The target was desulfoferrodoxin from Methanobrevibacter: MTEVNEVFKSNTGKVVMVMVDGPGDLVCDDEPMERLEEQNSGELGKKHIPVIEKNGSKVTVKMGEVPHPMVEEHHICFVELFVGDEVFRKFLNAGDEPKAVFDIGSSSGNLKAREYCNVHDLWTS

The starting binder was an antibody Fv: VH: EVQLVESGGGLVQPGGSLRLSCAASGFTISDKWMHWVRQAPGKGLEWVARIFPSVDFARYADSVKGRFTISADTSKNTAYLQMNSLRAEDTAVYYCARKSPQLSSSSYGLGYWGQGTLVTVSS VL: DIQMTQSPSSLSASVGDRVTITCRASQDISGGGGAYLAWYQQKPGKAPKLLIYWFFELQSGVPSRFSGSGSGTDFTLTISSLQPEDFATYYCQQSKDFSWTFGQGTKVEIK

The site combined an acidic loop around Glu31, Pro32 and Glu34 with surfaces around Asn11, Glu73 and Val119. Binder residues are marked HC (heavy chain) or LC (light chain), unmarked residues belong to the target, and numbering is sequential along each chain. All structures and effects described here came from computational prediction, not measurement.

## Mutant 1

HC F52D replaced a ring lying against Pro32 and Glu34, and HC S105T a serine grazing Asn11 and Asp121. Together they sharply lowered predicted affinity. No reliable pose emerged, but the acidic loop may have repelled the aspartate.

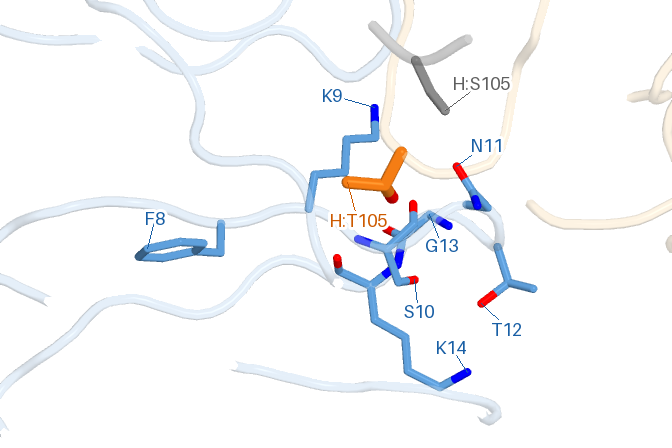
HC S105T overlaid on the baseline pose near Asn11, with the old side chain gray, the new orange and target residues blue. In every panel, a dashed line is a polar contact in that particular model; the discussion ignores those that don't recur across predictions.

## Mutant 2

HC W33H changed a ring resting on Glu31 and Pro32, and HC S104K a serine hydrogen-bonded to Lys9, Asp121 and, backbone to backbone, Val119. Predicted affinity was severely compromised. The pose was uncertain; histidine offered less packing surface, and lysine may have been too long.

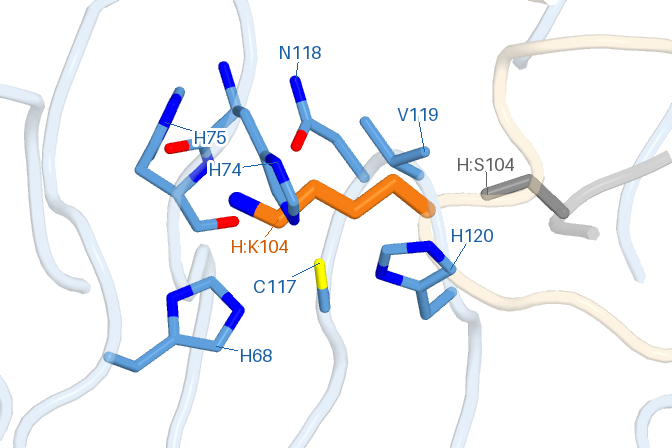
HC S104K overlaid on the baseline pose near Val119 and His120.

## Mutant 3

HC R59N replaced an arginine salt-bridged to Glu31, and HC S104L the same hydrogen-bonding serine. With both in place, modelled binding was much weaker than for the baseline. The complex could not be placed reliably, though lost charge pairing and hydrogen bonding were plausible causes.

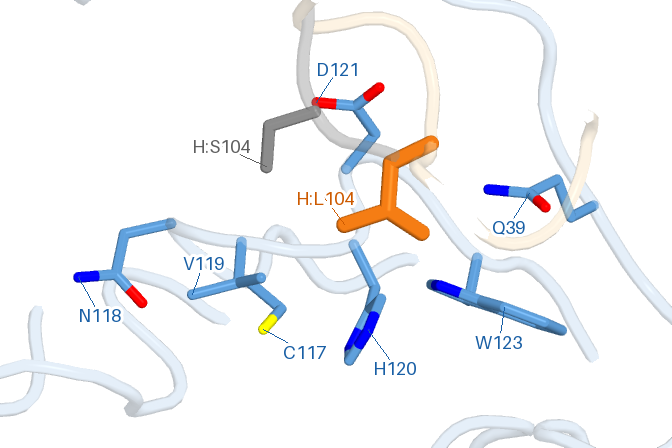
HC S104L overlaid on the baseline pose near Val119 and Asp121.

## Mutant 4

HC R59T again changed that partner of Glu31, while HC L103F enlarged a leucine brushing Val119 and Asp121. Computed affinity declined steeply, with no dependable pose. Both HC Arg59 replacements removed a positive charge, suggesting that it mattered, although neither was tested alone.

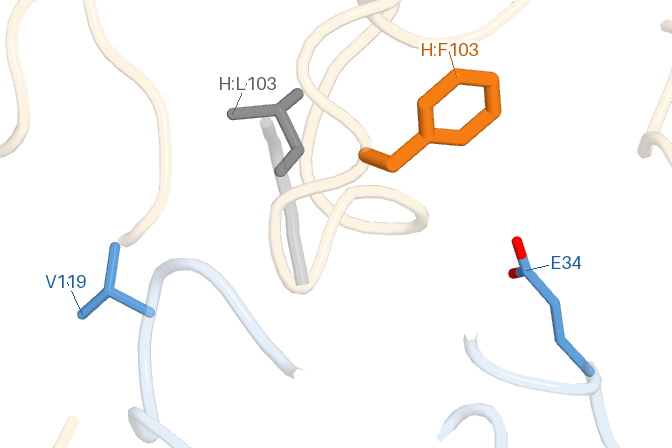
HC L103F with Glu34 and Val119.

## Mutant 5

HC F57M replaced a ring covering Asp30, Glu31 and Pro32, and LC F98I another against Glu31. The mutant was predicted to underperform the baseline badly. Its pose was unresolved, but flat rings may have fitted this loop better than aliphatic chains.

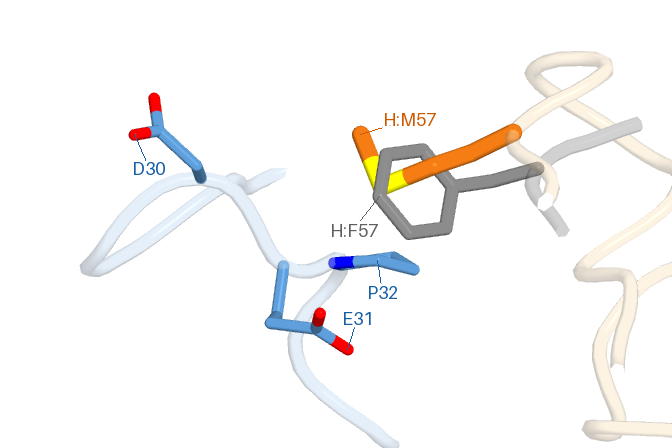
HC F57M with Asp30, Glu31 and Pro32.

## Mutant 6

HC Q102G removed a side chain touching Leu44, and LC F56T a ring against Glu73. The resulting binder was expected to grip about as firmly as the baseline, which was retained. Glycine grazed Gln39 and His120, threonine found no steady partner, and contacts elsewhere with Glu34 and Asn118 lapsed. Neither original side chain appeared essential here.

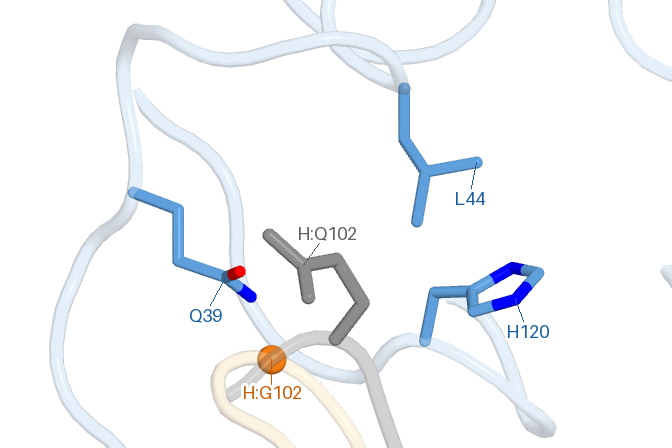
HC Q102G with Gln39, Leu44 and His120.

## Mutant 7

HC Y108W replaced a tyrosine that touched Val119 and hydrogen-bonded to the Asn118 backbone, while LC F98H changed the ring against Glu31. The pair raised predicted affinity and became the baseline. Tryptophan only brushed Asn11, histidine only brushed Glu31, and HC Trp33 lost its Glu31 contact, so the contacts did not explain the gain.

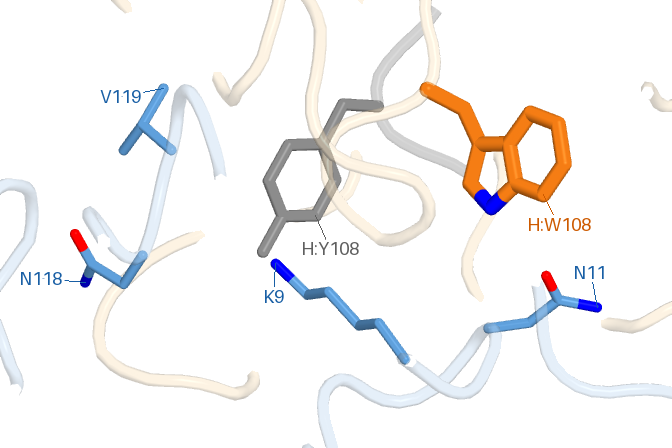
HC Y108W with Lys9, Asn11, Asn118 and Val119.

## Mutant 8

HC R50Q neutralized the other arginine paired with Glu31, and HC L103T changed a leucine skimming Asp121. Predicted affinity was heavily compromised. No trustworthy pose emerged, but the missing salt bridge seemed the likelier cause.

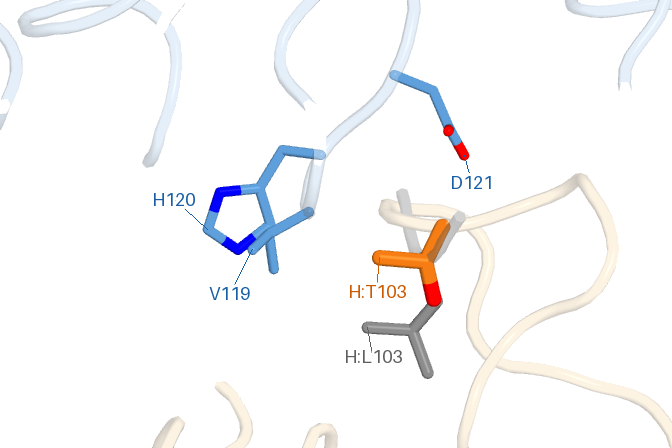
HC L103T with Val119, His120 and Asp121.

## Mutant 9

HC W33Y exchanged the ring on Pro32, and LC G31Y replaced a glycine without steady contacts. With these in place, modelled binding was stronger, and both joined the baseline.

HC Tyr33 lay against Asn11, Pro32 and Glu34 and hydrogen-bonded to Asn11 and the Pro32 backbone, while HC Phe57 released Asp30. LC Tyr31 found no lasting partner. A smaller ring bearing a hydroxyl plausibly suited the polar surroundings of HC position 33, although the mutations were not separated.

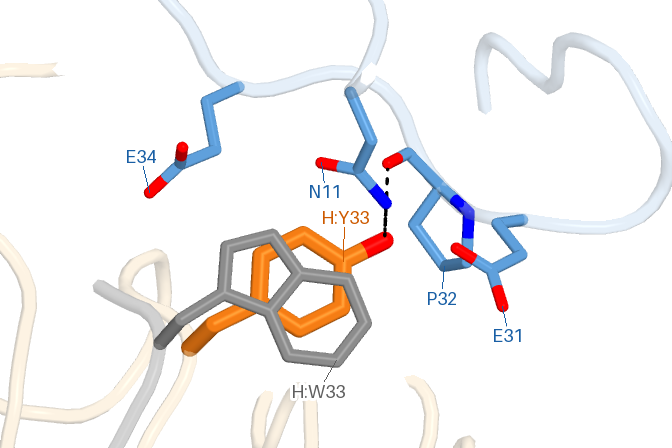
HC W33Y with Asn11, Pro32 and Glu34.

## Mutant 10

HC F57H changed the ring on Glu31 and Pro32, and LC Y53H a framework tyrosine that touched Val119 and hydrogen-bonded to His120. Computed affinity fell far below the baseline. The pose was unreliable; the smaller, more polar histidines may have covered these surfaces poorly.

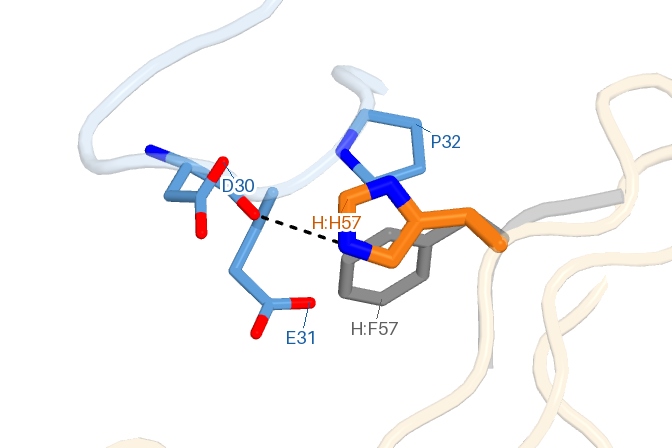
HC F57H with Asp30, Glu31 and Pro32.

## Mutant 11

HC W108I replaced a tryptophan that by now lay against Lys9, Thr12 and Val119, and LC S60T a serine hydrogen-bonded to Glu43. The mutant greatly underperformed the baseline in predicted binding. Isoleucine made no steady contact and threonine scarcely reached Glu43, suggesting that the branched replacements preserved neither the broad packing nor the hydrogen-bond geometry.

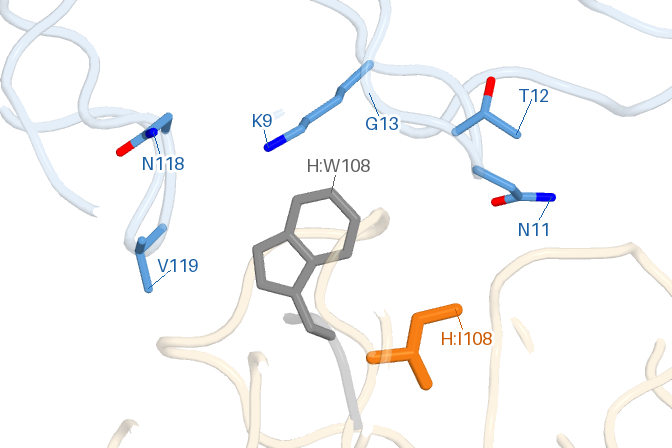
HC W108I with Lys9, Thr12 and Val119.

## Mutant 12

LC Y36N replaced a tyrosine hydrogen-bonded to the Thr12 backbone, and LC W54V a tryptophan that bonded to the Glu73 backbone and touched Val119. This binder was expected to grip far less firmly. Neither new residue held a contact, probably for lack of reach, and packing gained elsewhere on Gly13, Asp30 and Asn118 did not compensate.

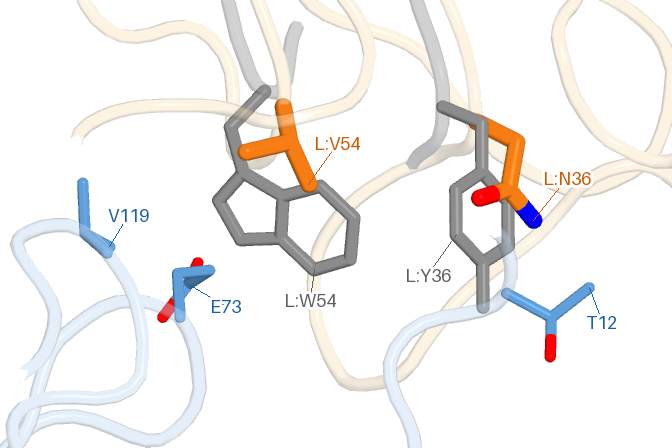
LC W54V and LC Y36N with Thr12, Glu73 and Val119.

## Mutant 13

LC G32N changed a glycine grazing Glu72 and Glu73, and LC H98Y a histidine that now hydrogen-bonded to Glu31 and the Asp29 backbone. The pair greatly lowered predicted affinity. Asparagine kept the faint contacts, but tyrosine only brushed Glu31, and HC Arg59 lost its packing there. The larger ring may have been unable to reproduce histidine's hydrogen bonds.

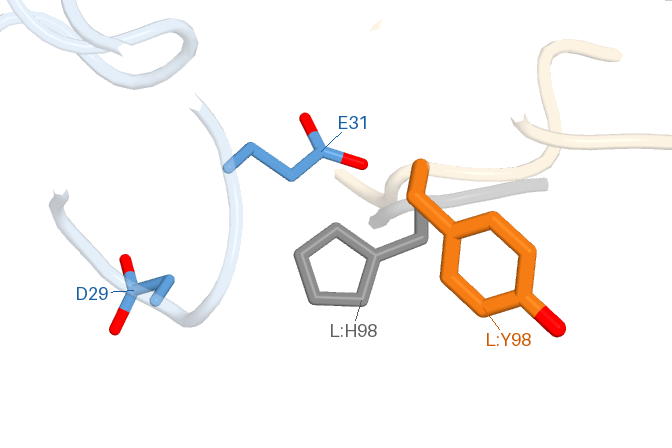
LC H98Y with Asp29 and Glu31.

## Mutant 14

HC Y33Q replaced the ring spanning Asn11, Pro32 and Glu34, and HC S104W a serine that now merely grazed Leu44. Modelled affinity was severely compromised. Tryptophan reached Gln39 and Trp123, and new backbone hydrogen bonds formed elsewhere, but glutamine held no contact and HC Arg59 lost its Glu31 salt bridge. Losses at the acidic loop apparently outweighed the gains.

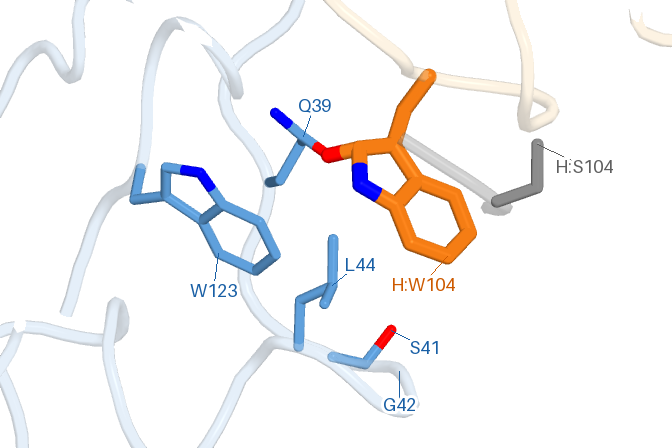
HC S104W near Gln39 and Trp123, with the baseline overlaid on the new pose.

## Mutant 15

HC S105V changed a serine now skimming His120, and LC Y36H the tyrosine bonded to Thr12. With both in place, predicted binding was much weaker. Valine lay against Lys9, Glu34 and Leu36 and made a backbone hydrogen bond to Asp121, but histidine only grazed Asn11. HC Tyr33 traded its bonds to Asn11 and Pro32 for one to Glu31. The added packing seemingly could not offset the disturbed polar network.

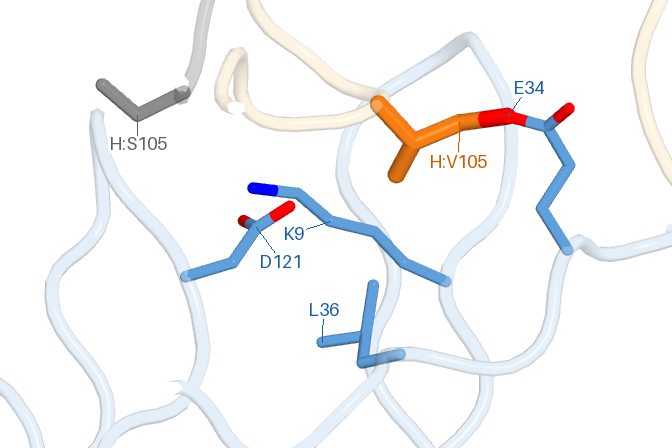
HC S105V near Lys9, Glu34 and Leu36, with the baseline overlaid on the new pose.

## Mutant 16

HC Q102G removed a glutamine now lightly touching Arg35, Leu36, Glu37 and Gln39, while LC G32N changed the glycine beside Glu72 and Glu73. Computed affinity declined steeply. The new glycine had no steady partner, asparagine's contacts stayed faint, and HC Tyr33 released Glu34. HC Q102G had been tolerated on an earlier baseline, so suspicion fell on LC G32N, shared with mutant 13, which perhaps restricted its loop's backbone.

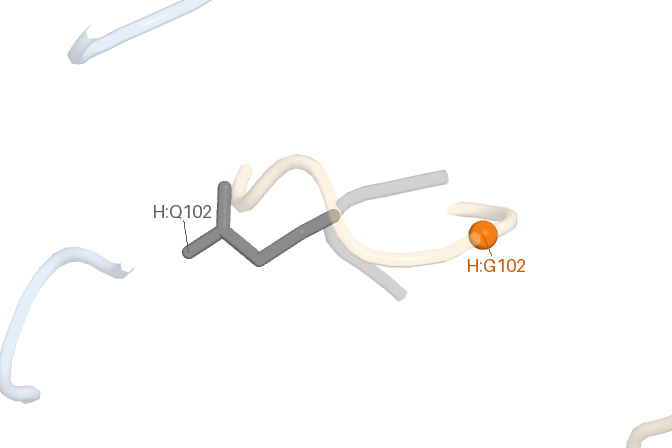
HC Q102G, with the baseline overlaid on the new pose and no target residue close enough to draw.

## Mutant 17

HC K99T replaced a lysine salt-bridged to Glu34, and LC G33R a glycine brushing Glu72 and Glu73. The mutant was predicted to underperform the baseline by a wide margin. No reliable pose emerged; losing either the salt bridge or glycine's flexibility could have been responsible.

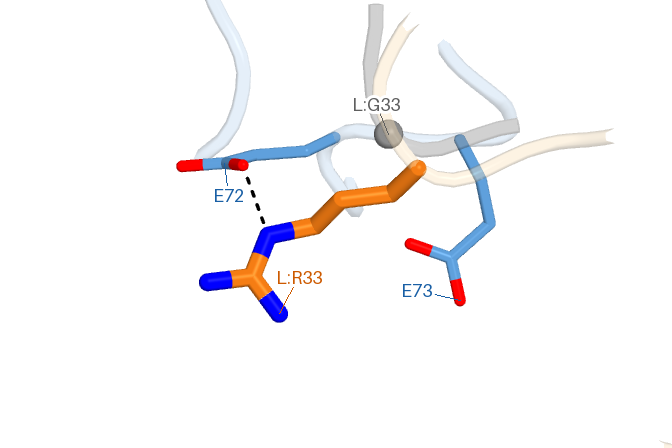
LC G33R with Glu72 and Glu73.

## The final design

The best design was mutant 9, carrying HC W33Y, HC Y108W, LC G31Y and LC F98H: VH: EVQLVESGGGLVQPGGSLRLSCAASGFTISDKYMHWVRQAPGKGLEWVARIFPSVDFARYADSVKGRFTISADTSKNTAYLQMNSLRAEDTAVYYCARKSPQLSSSSWGLGYWGQGTLVTVSS VL: DIQMTQSPSSLSASVGDRVTITCRASQDISYGGGAYLAWYQQKPGKAPKLLIYWFFELQSGVPSRFSGSGSGTDFTLTISSLQPEDFATYYCQQSKDHSWTFGQGTKVEIK

Its predicted binding was far better than that of the starting binder, with moderate confidence in the modelled interface.

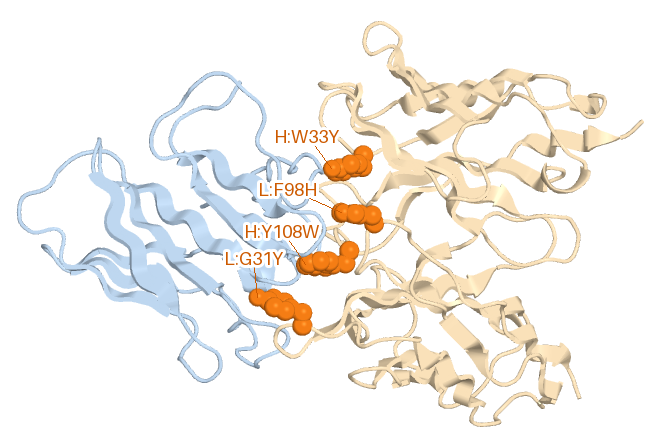
The final complex, with the target pale blue, the binder pale orange and the mutated side chains as orange spheres.

The predictions favored positive charge facing the acidic loop, with HC Arg50 and HC Arg59 on Glu31 and HC Lys99 on Glu34. Around Pro32 they favored the aromatic rings of HC Tyr33, HC Phe52 and HC Phe57, with the small polar ring of LC His98 beside Asp29 and Glu31. Across Thr12, Glu73, Val119 and His120, they favored large aromatics: HC Trp108 for packing, and LC Tyr36, LC Tyr53 and LC Trp54 for both packing and hydrogen bonds.

They disfavored neutralizing those charges, shrinking those rings, enlarging HC Ser104 or HC Ser105, and replacing LC Gly32 or LC Gly33. Because every mutant carried two mutations, each preference for a single position remained an inference.